Substitutions in a minibinder against a Spirochaetia protein

The target is a mandelate racemase/muconate lactonizing enzyme C-terminal domain-containing protein from Spirochaetia.

Target sequence: MRSPLMLEVTAVPAKLMLKTPFHIAHGSCDYRENVFLQMKTDKKTAYGEAAVVPYYGVTKEQILEDLQHTITPEMIRENQTLEVVNSFSYTMSACAYTTAMLGLQEKAPDQSNSNSVRGSSFTIAYISDMQRMLEAIASCGFSTIKLKAGFPDDVQRITLIRERFPDLRIRLDANQGWSFSEAQSIIEQLQDQNIELIEEPIAGSPEALRVLSSLSDIPIILDETVQTLDDLTRYAGSVAGIVVKIAKSGGPQAAKRLIQEAEKHSLDVLLSCMVESSLAVTSALTLEPLCKWIDLDGPILLADDPFSGLTYRNELPFGALQELTPSPKLLELFASTKPFILEP

Starting minibinder: SKEKKIAEMIVKFLIKLFKAVKDLIIPKDEDYAEQLQEIIDLLENGDLEEAKEKIKKVKEELKKDFPDFGEMVEGVPENVQRAMELAKKG

Predicted complex (target, then binder):
């Protein structure tokens, strides 16, 4: 690839309005705000997305500053990707950068269709009203759900869901919300309910997770427990797999490295996303052929996706980075923002 | 009966739990591994009242000597009690 003559790089925060607001202890959240990156050359324009993840303690201002102080014209002109991931203070910043760099490449053949028999799950947040929960599931249009768990009424909710939807594929995500004895009891009560997998049942040692894994055939999958390659090594042998998110890993190339390491340890991979637009999910799709499960519902949660060109067929997403179109709103936001790199 | 079937499922599940805990404790303490095997034998024989009482005793000792293993079996006496009550109804 030749070095570009002109280079213009801009970063902007943009709101991702949710179809269904979250309700939390001190307010409701009806949007997420991610940071978007535009890299413009004399030949091509490409985009990146940095998720702003509250449980990492990261703000949009920190992401903006990281992008602005880390990205250099030389990094882009020399096509530096994986080798500069650790130069960013935040993996989400690196993800935005490396997604944009993939978008600058020549269009690859886009027929990376998965013929996987498994579609994406759709996330069902905690809804205390049982009838509203059942209505949300009935109307979601998906045959696989990821049910947020970790609440006192989990067994009651799951049992009711199974009674109403005998053929539904159900994944559970407890976000470490169970004690060991709660997890043990829940697995005992649900072992014949055809649960597809459990994410993050407990905040536990490899030994505790190994015991839980031995209690049933339900795969246990780790997300927040596995942050580094050292964590992966420590927990290998105790669980069936790990969650991979490009935002968490520093982009698709860094995530691919993690998937390859998981494969060496006989760990299956659940490819997931954060609350992210079609841009980030399309970036993650390059990894889908390497993964056993997918959970790529981020764009579906949005009332107004800032990118078009990603479609879902049989609950599987299809798209290519070079074929995505930013919304007019997002384009206006970039046009009204001063580039932090401007080189003739 | 439905209740008897549920009781049998609980007991099978508890046997799996104690086998897994025993396998972890074997390299650390053979005396505890033997006591866990005795619990497994009681559960397999259907001696649920005796199993429950031995589990309570071993749990309290584990909480002192191996707190993590004690945590793994913390709620088990209640599960055995539930299985006993269901078996009576069947």
């Amino acid at each position: 690839m030749r070095s570009p003559l002109m280079l213009e790089v801009t970063a902007v925060p943009a709101k991702l309005m949710l179809k269904t607001p979250f309700h939390i202890a001190h307010g409701s959240c009806d949007y997420r705000e991610n940071v978007f990156l535009q890299m413009k050359t004399d030949k091509k324009t490409a985009y990146g997305e940095a998720a702003v993840v509250p449980y990492y303690g990261v703000t949009k201002e920190q992401i903006l500053e990281d992008l602005q102080h880390t990205i250099t014209p030389e990094m882009i002109r020399e096509n530096q990707t994986l080798e500069v991931v650790n130069s960013f203070s935040y993996t989400m910043s690196a993800c935005a950068y490396t997604t944009a760099m993939l978008g600058l490449q020549e269009k690859a053949p886009d027929q990376s269709n998965s013929n996987s028999v498994r579609g994406s799950s759709f996330t069902i947040a905690y809804i205390s009203d049982m009838q509203r929960m059942l209505e949300a599931i009935a109307s979601c249009g998906f045959s696989t759900i990821k049910l947020k768990a970790g609440f006192p009424d989990d067994v009651q909710r799951i049992t009711l869901i199974r009674e109403r939807f005998p053929d539904l594929r159900i994944r559970l995500d407890a976000n470490q919300g169970w004690s060991f004895s709660e997890a043990q009891s829940i697995i005992e009560q649900l072992q014949d309910q055809n649960i597809e997998l459990i994410e993050e049942p407990i905040a536990g040692s490899p030994e505790a997770l190994r015991v839980l894994s031995s209690l049933s055939d339900i795969p246990i999958i780790l997300d927040e427990t596995v942050q580094t390659l050292d964590d992966l090594t420590r927990y290998a042998g105790s669980v069936a797999g790990i969650v991979v998110k490009i935002a968490k890993s520093g982009g698709p190339q860094a995530a691919k490295r993690l998937i390859q390491e998981a494969e060496k340890h006989s760990l299956d991979v659940l490819l997931s996303c954060m609350v992210e637009s079609s841009l980030a999910v399309t970036s993650a799709l390059t990894l889908e052929p390497l993964c056993k499960w997918i959970d790529l519902d981020g764009p579906i949660l949005l009332a107004d996706d800032p990118f078009s060109g990603l479609t879902y067929r049989n609950e599987l997403p299809f798209g290519a980075l070079q074929e995505l179109t930013p919304s007019p709103k997002l384009l206006e936001l970039f046009a009204s923002t001063k580039p932090f790199i401007l080189e003739p | 009966s439905k209740e008897k079937k549920i009781a049998e499922m609980i007991v099978k599940f508890l046997i799996k739990l104690f086998k897994a805990v025993k396998d972890l404790i074997i390299p650390k303490d053979e005396d505890y591994a033997e006591q866990l095997q005795e619990i497994i034998d009681l559960l397999e024989n259907g001696d649920l009242e005796e199993a429950k009482e031995k589990i309570k005793k071993v749990k309290e000792e584990l909480k002192k000597d191996f707190p993590d293993f004690g945590e793994m079996v913390e709620g088990v006496p209640e599960n055995v009690q539930r299985a006993m009550e269901l078996a009576k109804k069947g």

Every structure and outcome here is a computed prediction, untested by experiment.

What's the binding verdict on Leu17→Trp/Val21→Tyr in the binder? Unfavorable: much weaker predicted binding. In the starting design, Leu17 on the first helix rests against the target's Phe180, Gln184 and Leu215, while Val21 has no steady contact. The variant has no reliable pose, perhaps because two large rings crowd the interface.

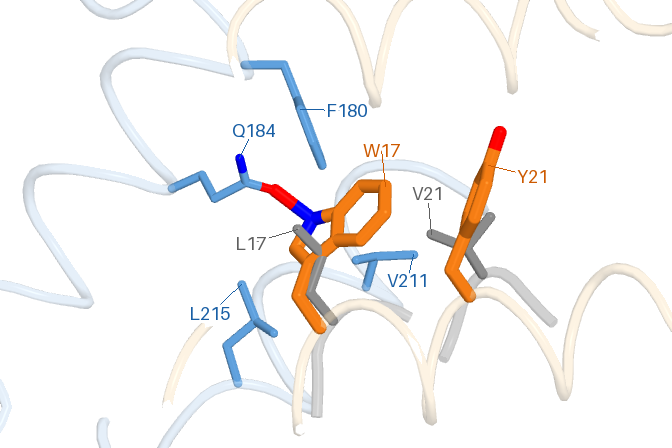
Leu17→Trp/Val21→Tyr near the target's Phe180, Gln184, Val211 and Leu215, with old side chains gray, new ones orange and target residues blue. Dashes in these pictures mark polar contacts in a single prediction; some don't hold up in repeat predictions, and the text doesn't count them.

Would ordering Phe13→Lys/Lys28→Ile give us a better binder? No, a far worse one is predicted. Phe13 lies against the target's Gln184, Ile187, Glu188 and Leu215, whereas Lys28 makes no lasting contact. The variant cannot be placed with confidence; a charged lysine probably suits this partly hydrophobic patch poorly.

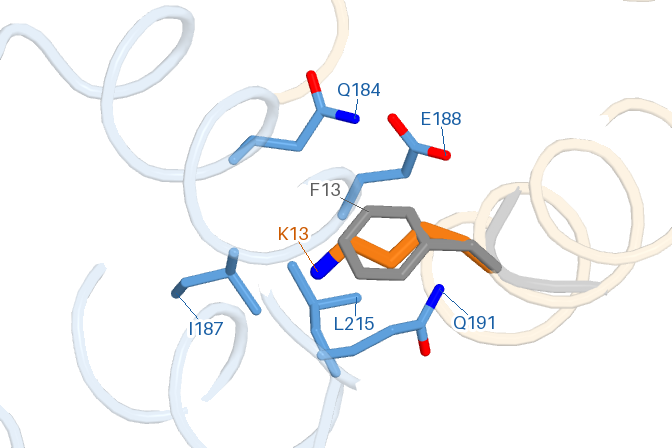
Phe13→Lys, laid onto the earlier pose, near the target's Ile187, Glu188 and Leu215.

Does Glu71→Tyr/Met72→Leu lose or gain affinity relative to the running best? It loses predicted affinity. On the binder's fourth helix, Glu71 grazes the target's Phe180, and Met72 packs against Phe180, Ala208 and Val211. The pose becomes uncertain. Branched leucine may fit less well than flexible methionine, though the tyrosine could equally be responsible.

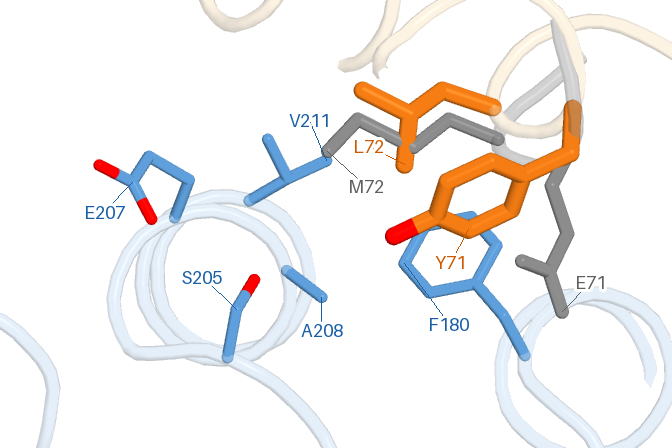
Glu71→Tyr/Met72→Leu near the target's Phe180, Ala208 and Val211.

If Met9→Arg/Phe13→Gly/Leu17→Gln/Met72→Leu were adopted, would it be worth keeping? No, modelled binding declines sharply. Met9 only brushes the target's Gln191 and Asp192, but the other three supply much of the binder's hydrophobic contact. Removing the ring at 13 and making 17 polar plausibly strips that surface, and no dependable pose remains.

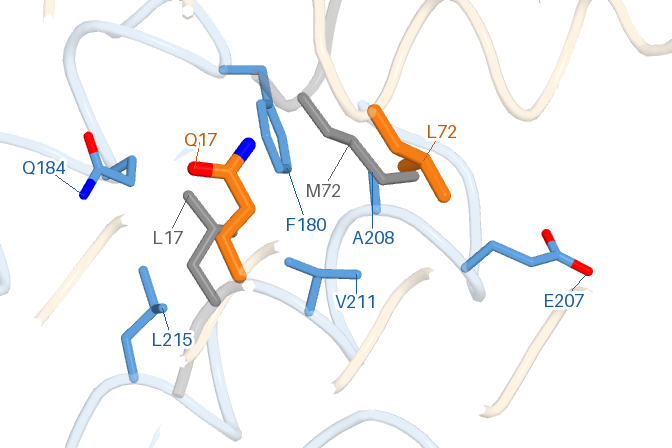
Leu17→Gln and Met72→Leu near the target's Phe180, Gln184, Val211 and Leu215.

How does the verdict fall on Phe13→Lys/Leu17→Val/Val21→Thr/Glu71→Asn? Unfavorably: expected binding is much weaker, with no settled pose. Binder positions 21 and 71 contribute little contact beforehand, so suspicion falls on the charge at 13 and the shorter side chain at 17, both facing the target's Leu215.

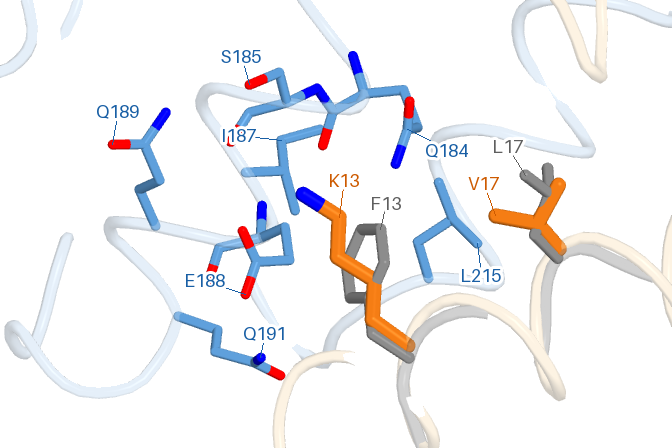
Phe13→Lys and Leu17→Val, laid onto the earlier pose, near the target's Gln184, Glu188 and Leu215.

Would we get a better binder by ordering Ile10→Lys/Phe13→Ala? No, the prediction is a worse one. Ile10 lightly touches the target's Glu188, so lysine might have offered a favorable charge, but no trustworthy pose emerges to show such a pairing. Alanine is probably too small to cover the surface beneath Phe13.

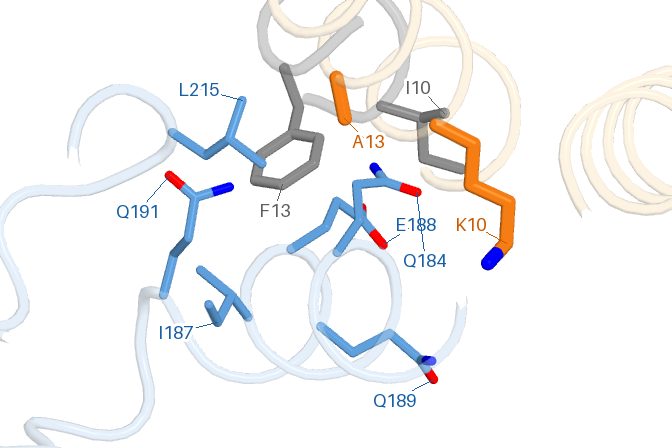
Ile10→Lys/Phe13→Ala near the target's Ile187, Glu188 and Leu215.

Is affinity lost or gained with Leu24→Phe/Phe69→Tyr/Glu71→Gly/Asn79→Asp? Much is lost in the prediction, and the placement becomes doubtful. Leu24 leans on the target's Glu207, Glu71 and Asn79 skim its Phe180 and Gln184, and Phe69 has no steady contact. The ring at 24 may be too bulky, or glycine may loosen the fourth helix; these effects cannot be separated.

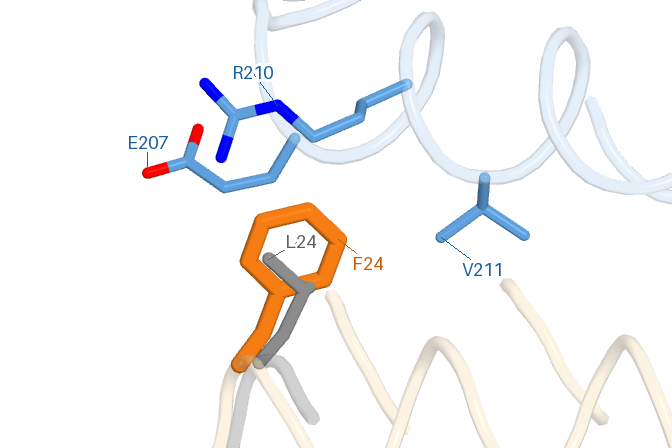
Leu24→Phe near the target's Glu207, Arg210 and Val211.

Would Asp23→Glu/Asp68→Glu be worth keeping? Yes, predicted binding improves. Neither aspartate holds a contact with the target, nor does the new Glu23. Glu68, one carbon longer than before, reaches a hydrogen bond with the target's Ser205, which may outweigh its closeness to the like-charged Glu207. Both substitutions carry forward in the new running best.

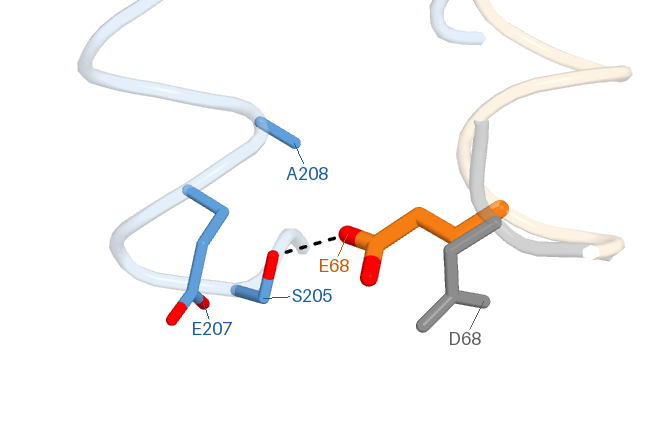
Asp68→Glu near the target's Ser205, Glu207 and Ala208.

What's the verdict on Phe13→Ile/Lys16→Tyr? Unfavorable: computed binding is far weaker, with no convincing pose. Both original residues touch the target's Leu215, lysine presumably through its hydrocarbon stem. Isoleucine keeps position 13 hydrophobic, while tyrosine replaces a flexible, charged chain with a rigid ring. This pair alone cannot tell us which matters.

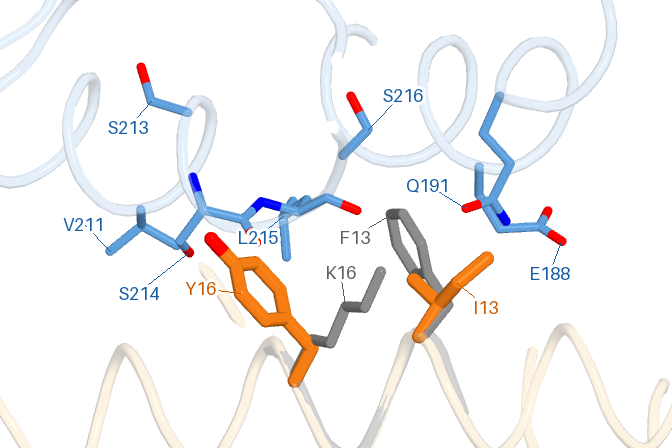
Phe13→Ile/Lys16→Tyr, laid onto the earlier pose, near the target's Glu188, Ser214 and Leu215.

Would ordering Phe13→Leu/Lys16→Leu improve on what we have? No, a much worse binder is expected. Two leucines might seem natural partners for the target's Leu215, which both old residues touch, yet the variant finds no secure placement. Hydrophobicity alone appears insufficient at these positions.

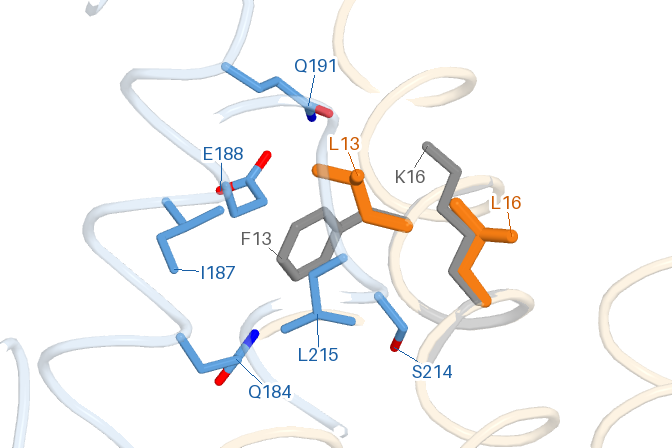
Phe13→Leu/Lys16→Leu, laid onto the earlier pose, near the target's Ile187, Glu188 and Leu215.

Does Lys16→His/Glu68→Gln lose or gain affinity against the running best? It loses heavily in the model, leaving the pose unresolved. The substitutions alter Lys16's contact with the target's Leu215 and Glu68's hydrogen bond to its Ser205. Glutamine can still hydrogen bond and should ease repulsion from Glu207, so losing the lysine is a reasonable, unproven suspect.

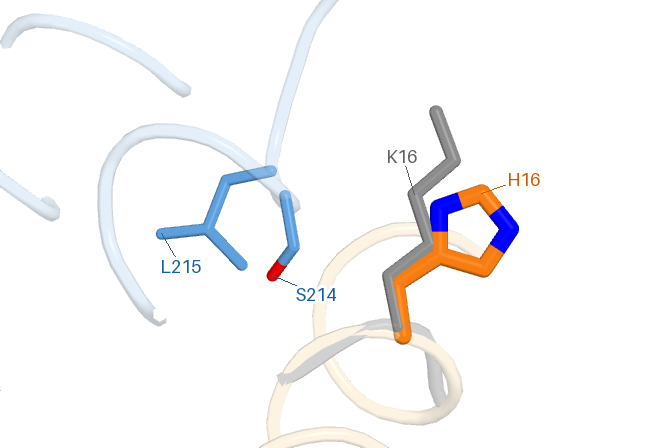
Lys16→His, laid onto the earlier pose, near the target's Ser214 and Leu215.

If we adopted Met9→Val/Ala20→Lys/Glu71→Leu/Met72→Leu, should we keep it? No, predicted binding falls steeply and the pose is unreliable. Met9 is peripheral, but in the running best Ala20 sits against the target's Val211, Glu71 against Phe180, and Met72 against both, plus Glu207 and Ala208. Lysine may not fit where alanine does, and leucine at 72 again accompanies a loss.

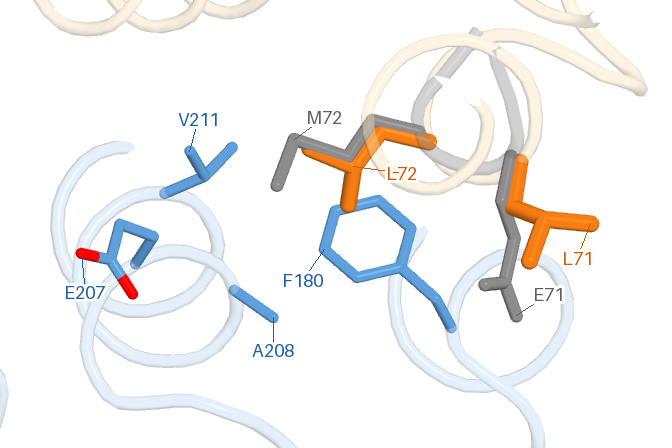
Glu71→Leu and Met72→Leu, laid onto the earlier pose, near the target's Phe180, Ala208 and Val211.

And the binding verdict on Lys16→Gly/Leu24→Tyr? Unfavorable: much weaker modelled binding, without a credible pose. Glycine removes the side chain that meets the target's Leu215 and can destabilize a helix. Tyrosine puts a ring where Leu24 fits against the target's Glu207 and Val211. Either could account for the loss.

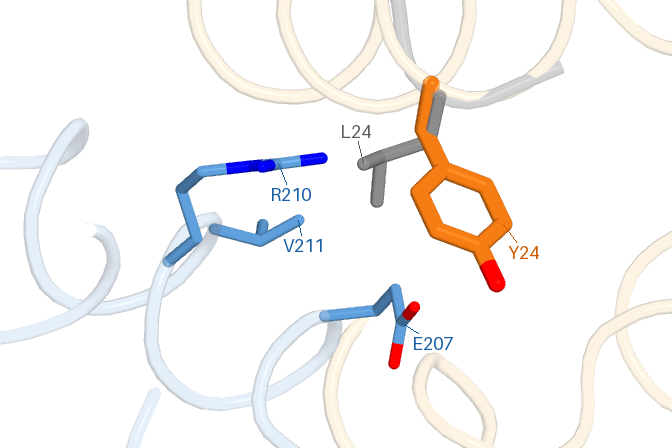
Leu24→Tyr, laid onto the earlier pose, near the target's Glu207, Arg210 and Val211.

Would ordering Val21→Ile/Ala33→Gly give us a better binder? Yes, a better one is predicted. With one extra carbon, Ile21 reaches the target's Val211, which valine does not steadily touch, and the binder's Leu24 trades its contact with Val211 for one with Arg210. Position 33, on the second helix, has no steady contact either way, so the added hydrophobic packing is the likelier cause. This variant becomes the running best.

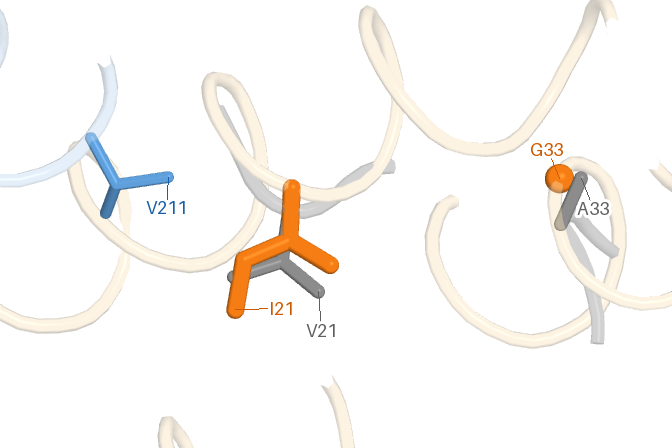
Val21→Ile/Ala33→Gly, with the target's Val211.

Do we lose or gain affinity with Phe13→Ile/Ala20→Ser/Lys59→Ala/Gly75→Ala? We gain predicted affinity, and all four substitutions carry forward. Ile13 keeps the target's Glu188 and Leu215, gives up Gln184 and Ile187, and picks up Gln191. Ser20 stays against the target's Val211 and adds a hydrogen bond to Ser214. Ala75 brushes the target's Ser181 and may steady its own helix, position 59 remains out of contact, and Leu17 now holds steadily against the target's Phe180.

No single substitution can claim the gain. Still, isoleucine is tolerated at 13 here, which suggests that tyrosine at 16 hurt the earlier Ile13 variant, although the surrounding sequence also differs.

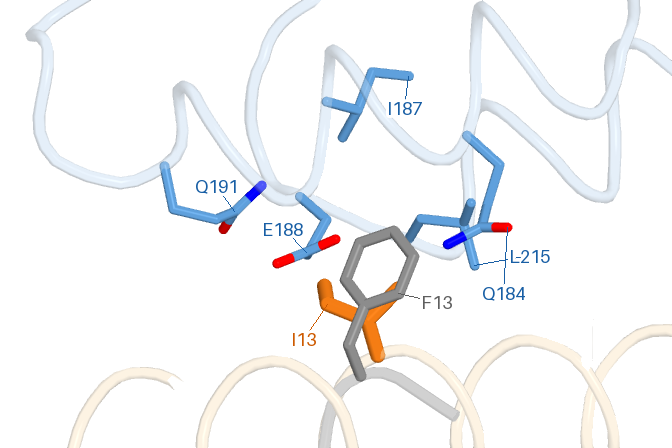
Phe13→Ile near the target's Gln184, Ile187, Glu188, Gln191 and Leu215.

Would Leu17→Ser/Ser20→Gly be worth adopting? No, computed binding drops greatly, and no firm pose survives. Serine is small and polar where Leu17 covers the target's Phe180, while glycine gives up Ser20's packing on Val211 and hydrogen bond to Ser214. Both changes probably thin the first helix's binding face.

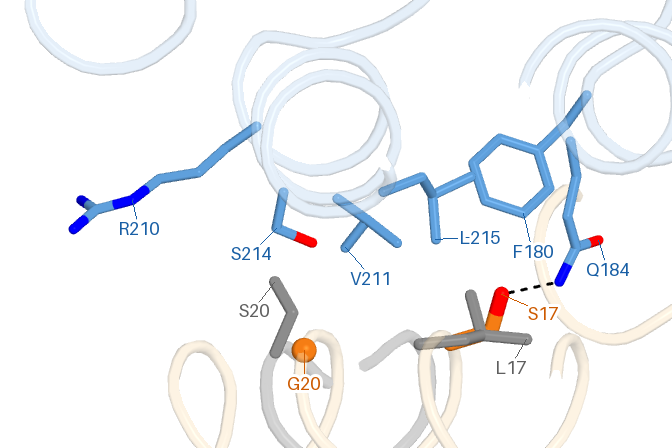
Leu17→Ser/Ser20→Gly near the target's Phe180, Val211, Ser214 and Leu215.

What's the binding verdict on Ile13→Lys/Asp41→Glu? Unfavorable: far weaker predicted binding and an uncertain pose. Asp41 has no steady target contact and its replacement is conservative. That points to lysine, which probably cannot replace Ile13's packing against the target's Glu188, Gln191 and Leu215, despite the opposite charge on Glu188.

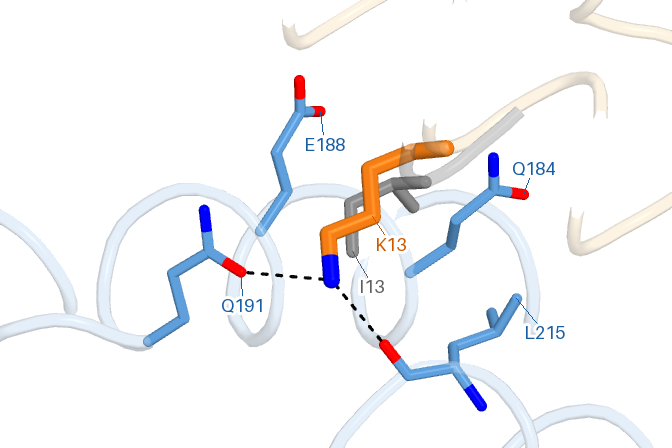
Ile13→Lys near the target's Glu188, Gln191 and Leu215.

The best design overall combines Phe13→Ile/Ala20→Ser/Val21→Ile/Asp23→Glu/Ala33→Gly/Lys59→Ala/Asp68→Glu/Gly75→Ala. It is predicted to bind far better than the start, with a confidently modelled interface.

Final minibinder: SKEKKIAEMIVKILIKLFKSIKELIIPKDEDYGEQLQEIIDLLENGDLEEAKEKIKKVAEELKKDFPEFGEMVEAVPENVQRAMELAKKG

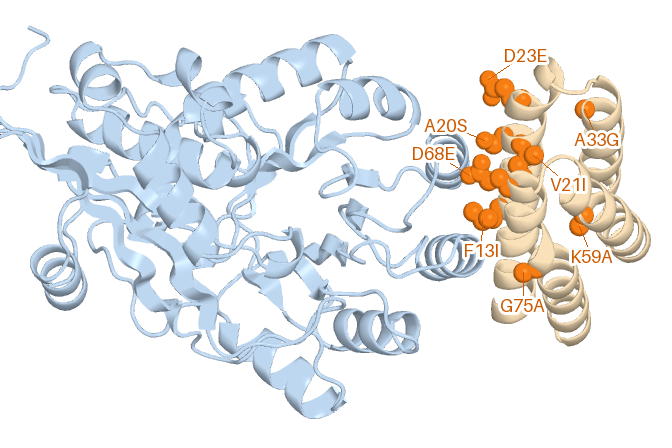
The final complex, with the target pale blue, the binder pale orange and side chains that differ from the start as orange spheres.

What, then, does this target want? The predictions favor hydrophobic side chains of moderate size over its helical patch of Phe180, Val211 and Leu215. The binder supplies Ile13 against Leu215, Leu17 against Phe180, Ile21 against Val211, and flexible Met72 across Phe180, Ala208 and Val211. Lys16 also meets Leu215, and every variant replacing it fares worse. At the edges, the binder's Met9, Ile10 and Leu24 rest on the target's Gln191, Glu188 and Glu207, respectively.

Around this patch, the predictions favor polar groups of the right reach: a small Ser20 bonding to the target's Ser214, Glu68 to its Ser205, Asn79 to its Gln184, and Arg82 forming a salt bridge with its Glu188. They disfavor charged or tiny residues at binder position 13, polar, shorter or much larger ones at 17, lysine or glycine at 20, aromatic rings at 21 and 24, and leucine at 72. Because every variant changes several residues together, these preferences remain inferences.